Reading a nanobody's interface with a flavodoxin-like protein

A tryptophan, with its broad aromatic side chain, sits on a helix at this site on a flavodoxin-like domain-containing protein from unclassified Candidatus Epulonipiscium. The site also includes another helix, rich in charged residues, and a nearby strand. Binding is judged here from predicted structures, so every pose and outcome is computed, not measured.

Target: MKTLVVYYSLQGNTKKVAEIIADELGADLLEIKPIKPYSVMSALTIGKAQIKKSAAPEIQNTNVELNKYHEIIIGTPVWWFTFAPPIRAFIRKHDLSRKPIKLFCTHAGNKGTALEDLKNFIGDKNIRSTKDFYTGQKTFRPIKKDAWSTIEANVRNWVKRK

Starting nanobody: QVQLVESGGGLVQPGGSLRLSCAASGFTISSYFMYWVRQAPGKGPEWLSHMTPSSDFAKYTDSVKGRFTISRDNAKNTLYLQMNSLKPDDTAVYYCVARGVNVGSKHYWGQGTQVTVSS

The predicted pose of the binder on its target:
């Protein structure tokens, strides 16, 4: 049984969580890559404007065959209390209606409505589980090593639940 | 061509140390799960340790925890295994393994390097 983890990550926190999931489940990874990469500053500015307008950046084309996967896990950082615009771009391009879906987000202490907004955008019919992870942020205050060992355990325990 | 080449094996006395190297070519190890696996004579493969692509997180099997240390140098595209406090039971061929996780990625094995721990 094969799982695909689809994620966007700016500073690597969502990527680390996605990698832990792939290690636990033997899953494949698909990184969503905007054509114009964000910086921290453009995420705060351009990303905010995109969120306000429910807009999305152009993303690199993927030729992923979703029919090869039994389950999809979607991961996003929290930007301005919701999911990041690159995730919207991916969901608009792909039919997820036939797959069980799990959602996760990474945040610096406030998940906002990110998982609820994403669930509503996808449609909650196939959403099996959601989970937030307090990963902190790298720009202002790095996470201590001990915090990542705890996060790793929580991630592995979450994805093992049916 | 993708290649993993292990080196640094040899004969060492009990209590000694060795550092194994695994030089990769044809792909970038920073994008792969990297593993050390060993196979002792007459036994199946044993996973020893691995690292995720983007983090310093390392996992170890219980029999080597505290004695072996996995690391990587992305600039040299090389994976390492520092082996301390070696025991005769550590005698095996040691393999470097790369597991791709991106859609379409493959799984690669090195040729192995012999480690012999004996008086």
């Amino acid at each position: 049984m094969k799982t695909l983890v689809v994620y966007y990550s700016l500073q690597g926190n969502t990527k680390k969580v996605a990698e832990i999931i792939a290690d636990e489940l033997g899953a494949d990874l698909l990184e969503i890559k905007p054509i114009k990469p964000y910086s921290v500053m453009s995420a705060l500015t351009i990303g905010k404007a995109q969120i306000k307008k429910s807009a999305a950046p152009e993303i690199q084309n993927t030729n992923v065959e979703l029919n090869k996967y039994h389950e999809i896990i979607i991961g996003t950082p929290v930007w301005w209390f919701t999911f990041a615009p690159p995730i919207r771009a991916f969901i608009r391009k792909h039919d997820l209606s036939r797959k069980p879906i799990k959602l996760f987000c990474t945040h610096a202490g406030n998940k906002g409505t990110a998982l609820e907004d994403l669930k509503n955008f996808i449609g909650d019919k196939n959403i099996r589980s959601t989970k937030d992870f307090y990963t902190g942020q790298k720009t202002f205050r790095p996470i201590k090593k001990d915090a990542w060992s705890t996060i790793e355990a929580n991630v592995r325990n979450w994805v093992k639940r049916k | 061509q993708v290649q993993l080449v292990e080196s640094g094996g040899g004969l060492v006395q009990p209590g000694g140390s060795l550092r194994l190297s695994c030089a990769a070519s044809g792909f970038t190890i920073s994008s792969y799960f990297m593993y050390w696996v060993r196979q002792a004579p007459g036994k199946g493969p044993e996973w020893l340790s691995h690292m995720t692509p983007s983090s310093d997180f390392a996992k170890y099997t219980d029999s080597v925890k505290g004695r072996f240390t996995i690391s990587r140098d992305n600039a040299k595209n090389t994976l390492y295994l520092q082996m301390n406090s070696l025991k005769p039971d550590d005698t095996a061929v040691y393999y470097c393994v790369a597991r791709g996780v991106n859609v379409g990625s493959k799984h690669y094995w090195g040729q192995g390097t012999q480690v012999t721990v004996s008086s």

Numbering runs sequentially along each chain, not by an antibody scheme. Every swap is in the nanobody, and each mutant is built on and compared with the current lead, initially the starting design.

What happens with valine in place of Lys59?

Prediction: This swap is expected to be very damaging. Lys59, in CDR2, lies near the target's Arg156, so removing its positive charge might seem attractive, yet the mutant has no reliable pose. The target's Glu152 is also nearby, and the lysine may suit that acidic neighbor.

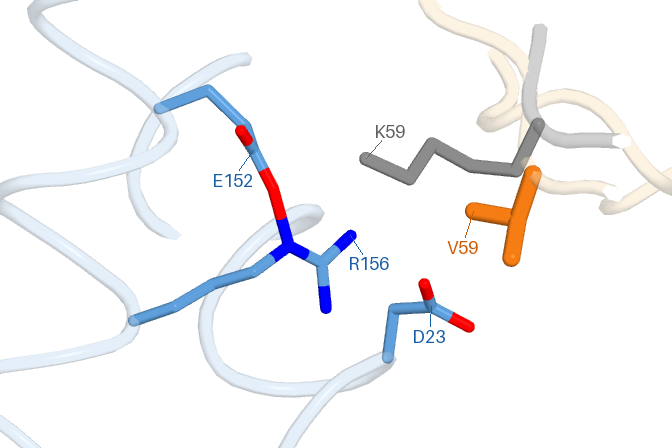
Valine in place of Lys59 near target Asp23, Glu152 and Arg156, with the old side chain gray, the new one orange and target residues blue. Only one of the repeated predictions is pictured each time, with dashes for its possible hydrogen bonds; only those that persist from model to model count as bonds in the text.

What about tyrosine in place of Pro53, asparagine in place of Phe57 and arginine in place of Val101?

Prediction: Severe harm is predicted. In the current lead, Pro53 rests against the target's Glu19, Phe57 meets its Trp148, and Val101 in CDR3 touches its Leu29 while their backbones hydrogen-bond. More polar, reshaped side chains may fit these spots poorly, but the mutant's placement is too uncertain to tell.

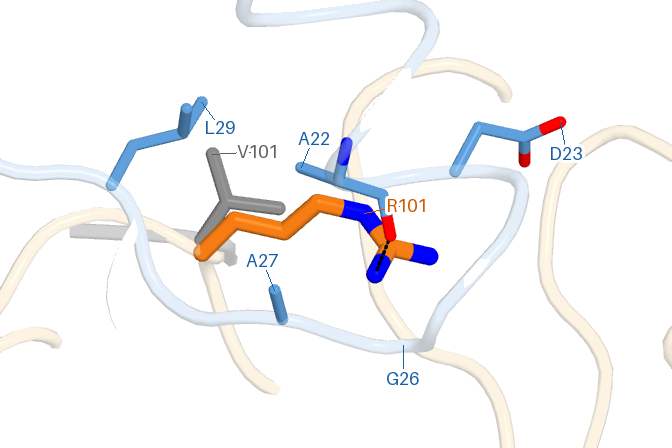
Arginine in place of Val101, with target Ala22, Asp23, Gly26, Ala27 and Leu29.

How do histidines in place of Phe33 and Tyr35, tyrosine in place of Ser54 and asparagine in place of Lys59 fare?

Prediction: Together they are predicted to be harmful. Phe33 in CDR1 covers the target's Ala22 and Asp23, while Tyr35 makes no consistent contact. Ser54 in CDR2 hydrogen-bonds to target Glu19 through both backbone and side chain, an arrangement a bulky ring could disturb. No dependable pose emerges, and no single swap can be blamed.

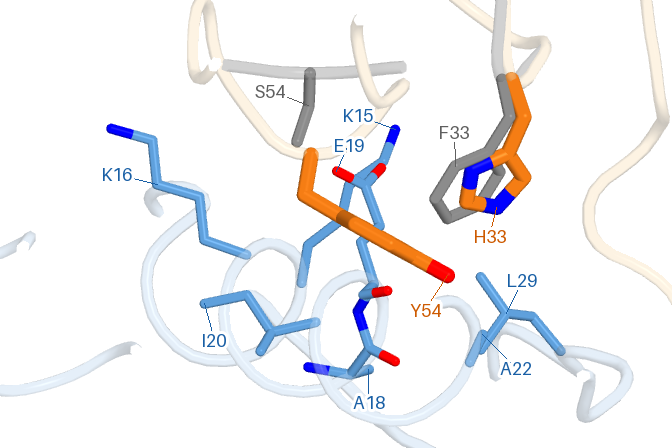
Tyrosine in place of Ser54 and histidine in place of Phe33, overlaid on the current lead's pose near target Lys15, Glu19 and Ala22.

What follows from alanine in place of Phe33, glycine in place of Ser54 and phenylalanine in place of Ser55?

Prediction: The model finds them highly damaging. They remove the ring over target Asp23 and the hydroxyl that bonds to Glu19, and add bulk where Ser55 only grazes target Lys16 and Glu19. Any of these could explain why docking becomes uncertain.

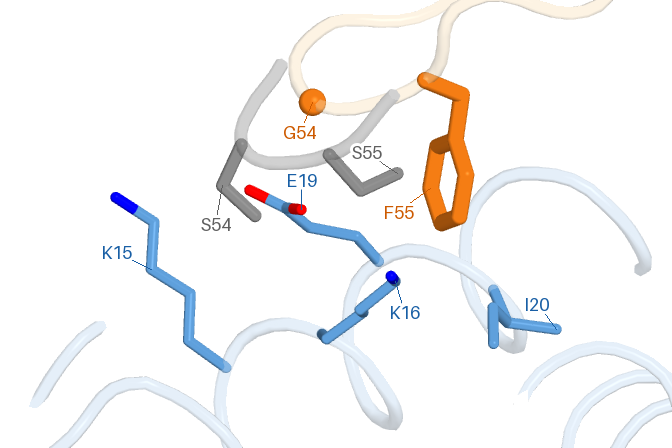
Glycine in place of Ser54 and phenylalanine in place of Ser55, with target Lys15, Lys16, Glu19 and Ile20.

And threonine in place of Phe33, leucine in place of Tyr35, glycine in place of Ser54 and isoleucine in place of Val101?

Prediction: This mutant is predicted to be very harmful. Isoleucine is a modest enlargement beside target Leu29, but the Phe33 ring and Ser54 hydroxyl disappear again. Losing those helix contacts is a plausible cause, though there is no trustworthy pose to inspect.

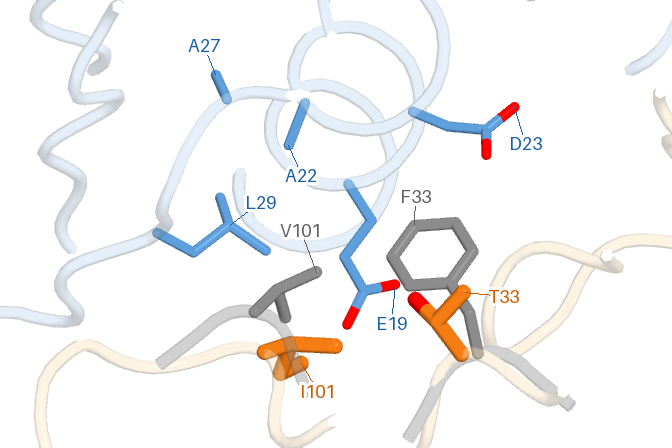
Isoleucine in place of Val101 and threonine in place of Phe33, with target Glu19, Ala22, Asp23 and Leu29.

What comes of aspartate in place of Phe57, serine in place of Arg99 and phenylalanine in place of Val101?

Prediction: Damage is expected. Arg99 in CDR3 hydrogen-bonds to the backbone of target Ala27, which a short serine probably cannot reach. Aspartate puts charge where a ring met target Trp148, and phenylalanine may crowd target Leu29. The mutant's pose remains unresolved.

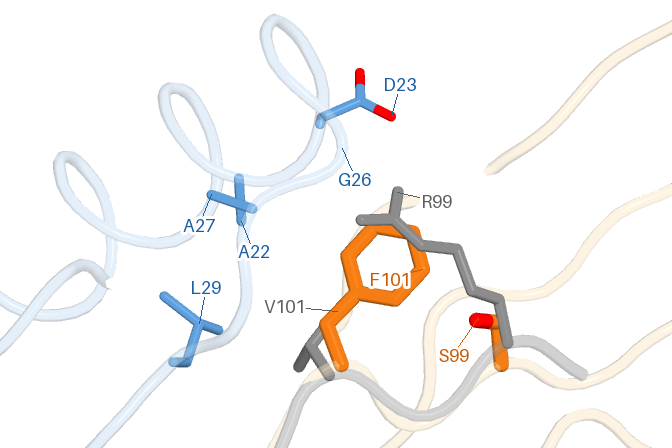
Phenylalanine in place of Val101 and serine in place of Arg99, with target Gly26, Ala27 and Leu29.

What about leucine in place of Thr52, threonine in place of Ser55 and alanine in place of Val101?

Prediction: The combination is predicted to be advantageous, and becomes the current lead. In CDR2, Thr52 only brushed target Glu19, whereas leucine nestles against Glu19, Ile20 and Asp23. Thr55 now leans on target Lys16. Ala101 keeps both the packing and the backbone bond with target Leu29, and the nanobody's Val103 gains a backbone bond to that residue. Fuller coverage of the helix and closer pairing with the strand probably contribute, but their shares cannot be separated.

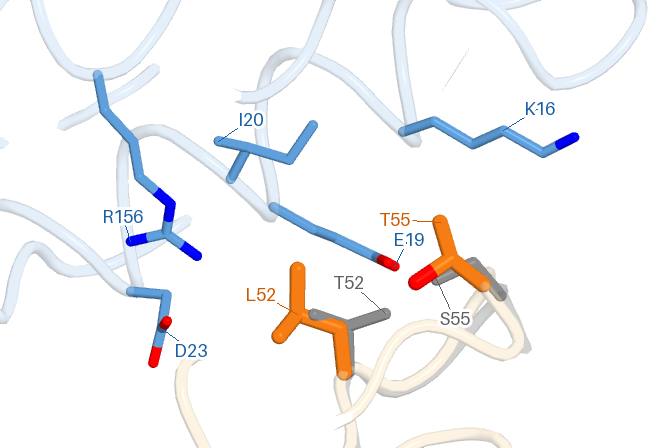
Leucine in place of Thr52 and threonine in place of Ser55, with target Lys16, Glu19, Ile20 and Asp23.

How do isoleucines in place of Phe33 and Pro53, glycine in place of Arg99 and aspartate in place of Asn102 behave?

Prediction: They are modelled as severely harmful. Phe33 now spans target Glu19, Asp23 and Leu29, Pro53 meets Glu19, and Asn102 skims Leu29. Isoleucine offers neither a flat ring nor proline's rigidity, and glycine cannot replace arginine's bond to target Ala27. These losses may be why no convincing pose appears.

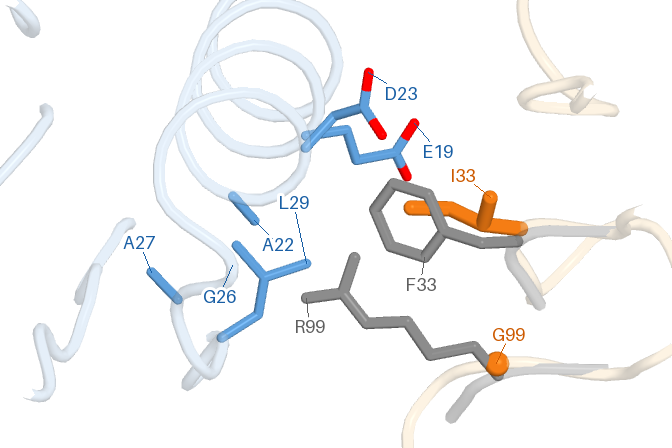
Isoleucine in place of Phe33 and glycine in place of Arg99, overlaid on the current lead's pose near target Glu19, Asp23, Ala27 and Leu29.

What happens with valine in place of Ile29, alanine in place of Tyr32 and proline in place of Val103?

Prediction: The set is predicted to be damaging. The two CDR1 positions have no lasting target contact before or after. Val103 touches target Val64 and hydrogen-bonds to target Leu29; proline, lacking a backbone NH, simply rests on Leu29, while the nanobody's Gly104 gains a backbone bond to target Asp28. This exchange does not clearly explain the decline.

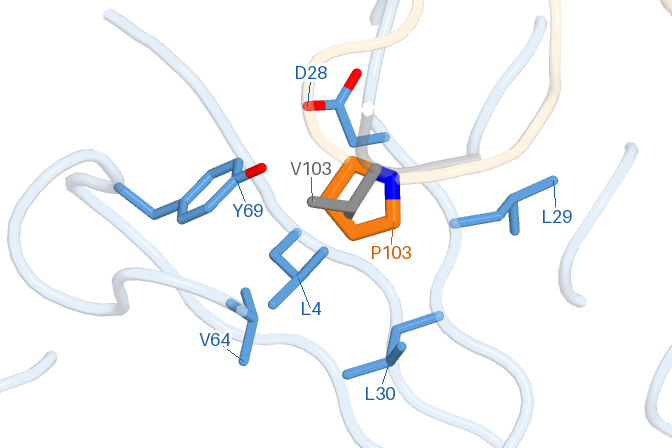
Proline in place of Val103, with target Asp28, Leu29, Leu30 and Val64.

What of arginines in place of Tyr35 and Pro53, tryptophan in place of Ser54 and valine in place of Asn102?

Prediction: Heavy damage is predicted. Tyr35 and Asn102 make only glancing contacts, but Pro53 and Ser54 sit directly against target Glu19. Although arginine could complement that acid, such large side chains may not fit, and the mutant cannot be placed with assurance.

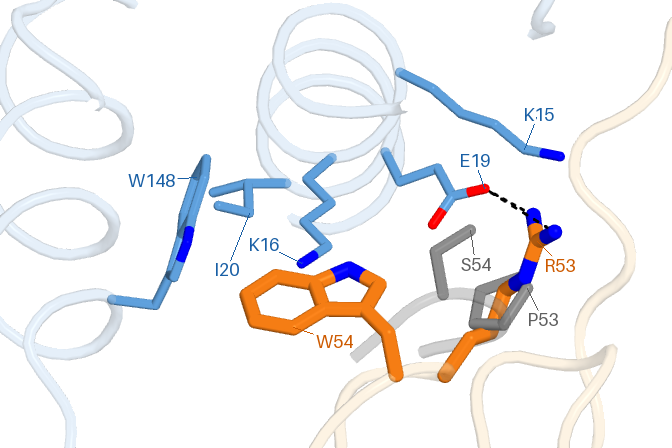
Tryptophan in place of Ser54 and arginine in place of Pro53, with target Lys15, Lys16, Glu19 and Ile20.

How do serine in place of Thr28, leucine in place of Phe57, threonine in place of Ala58 and threonine in place of Asn102 fare?

Prediction: These swaps are expected to be helpful, and all carry forward into the current lead. Phe57 lay against target Trp148 and Glu152; leucine keeps Glu152 and trades Trp148 for Ile20. Positions 28 and 58 still make no regular contact, and 102 still skims target Leu29. Elsewhere, Ser54 gains contact with target Lys16 and Leu52 loses contact with target Glu19. Leucine may fit better between the helices, but it is not tested alone.

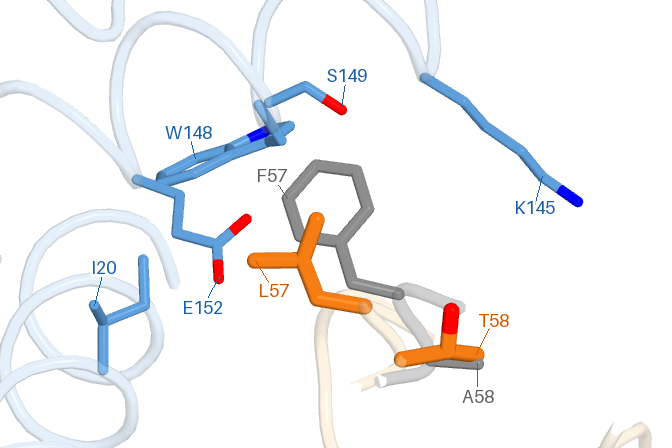
Leucine in place of Phe57 and threonine in place of Ala58, with target Ile20, Trp148 and Glu152.

What does valine in place of Ile29 do by itself?

Prediction: It is predicted to be harmless, with no clear gain, so the current lead stays. Neither side chain at this CDR1 position holds a contact with the target, which fits the indifference to a small trim.

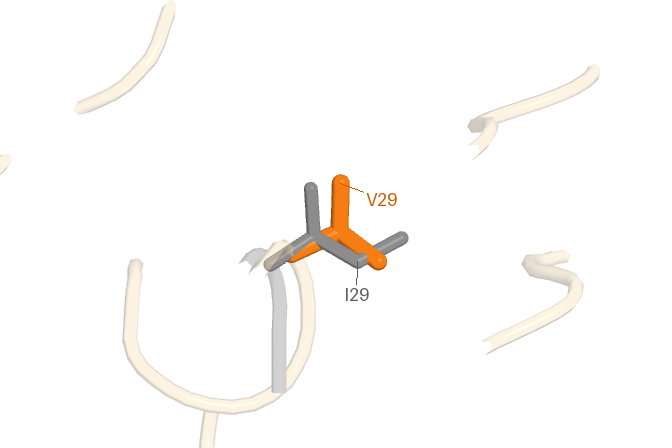
Valine in place of Ile29, with no target residue close enough to draw.

What about valine in place of Phe33, isoleucine in place of Tyr35, aspartate in place of Ser54 and threonine in place of Ala101?

Prediction: The result is computed to be very damaging. Val33 loses the ring's contacts with target Glu19 and Asp23, and Ile35 loses a faint touch on Asp23. Asp54 forms a salt bridge with target Lys15, but gives up serine's hydrogen bonds to Glu19 and sets a negative charge beside it. Thr101 preserves the contacts with target Leu29, while the nanobody's Lys59 loses a salt bridge it has formed with target Glu152. The new ion pair apparently cannot offset these losses.

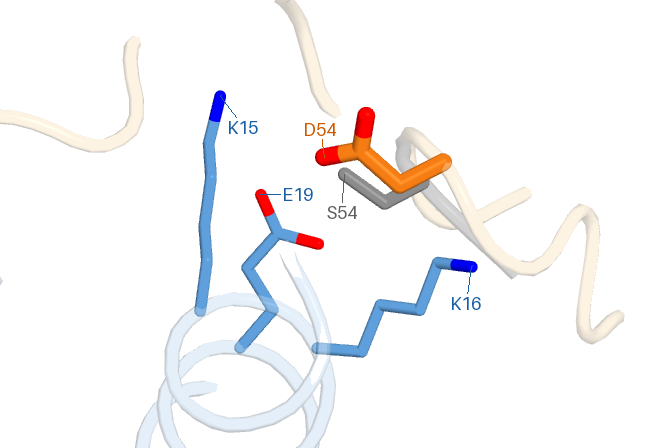
Aspartate in place of Ser54, with target Lys15, Lys16 and Glu19.

And proline in place of Val103 alone?

Prediction: This swap is predicted to be tolerated, but is not kept. The backbone bond to target Leu29 gives way to packing against target Asp28, so that bond seems dispensable. With valine at 29 also harmless, suspicion for the earlier triple mutant falls on alanine in place of Tyr32, although the background differs and the swaps could interact.

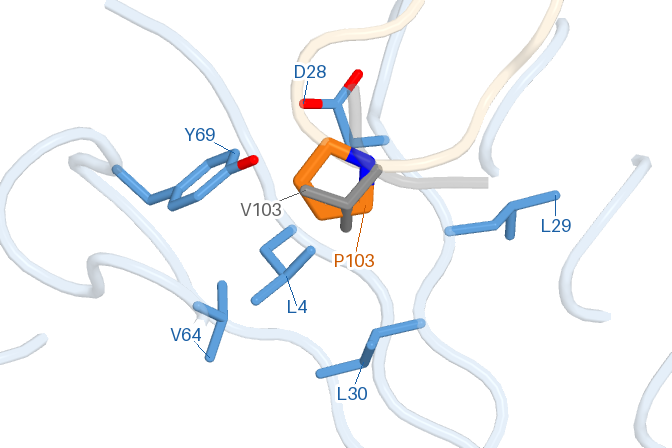
Proline in place of Val103, with target Asp28, Leu29, Leu30 and Val64.

What happens with aspartate in place of His107?

Prediction: The swap is predicted to be advantageous and joins the current lead. Neither residue at this CDR3 position consistently touches the target, so contacts do not explain the gain. An effect on loop shape or overall charge is possible.

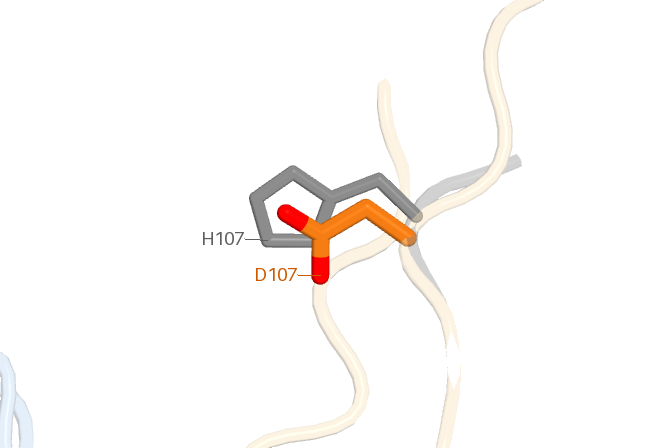
Aspartate in place of His107, with no target residue close enough to draw.

This mutant is the best design overall, with a confidently modelled interface and predicted binding far better than the start's. It carries Ser28, Leu52, Thr55, Leu57, Thr58, Ala101, Thr102 and Asp107.

Final nanobody: QVQLVESGGGLVQPGGSLRLSCAASGFSISSYFMYWVRQAPGKGPEWLSHMLPSTDLTKYTDSVKGRFTISRDNAKNTLYLQMNSLKPDDTAVYYCVARGATVGSKDYWGQGTQVTVSS

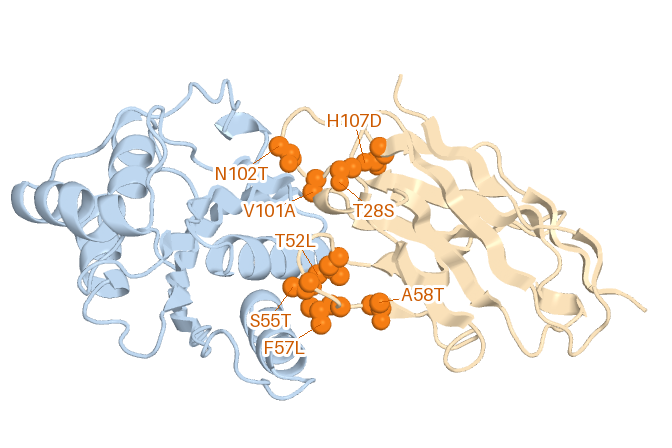
The final complex, with the target pale blue, the nanobody pale orange and side chains that differ from the start as orange spheres.

What does this target want from a binder?

The predictions favor close coverage of the target helix running through Lys16 to Asp23. The nanobody supplies an aromatic Phe33 over Glu19 and Asp23, His50 hydrogen-bonding to Asp23, and compact Pro53 and hydroxyl-bearing Ser54 at Glu19. Leucines at 52 and 57 meet target Ile20, Thr55 touches target Lys16 and Trp148, and Lys59 pairs with target Glu152. In CDR3, the long Arg99 reaches the backbone of target Ala22 and Ala27, while a small residue at 101 allows backbone pairing with target Leu29. Aspartate is favored at 107, and positions 29 and 103 allow some latitude.

The predictions argue against valine at 59, and against combinations that remove the Phe33 ring, shorten Arg99, or replace Pro53 or Ser54, particularly with bulk or with an acid beside target Glu19. Apart from valine at 59, these warnings come from grouped swaps, so each position's individual importance remains an inference.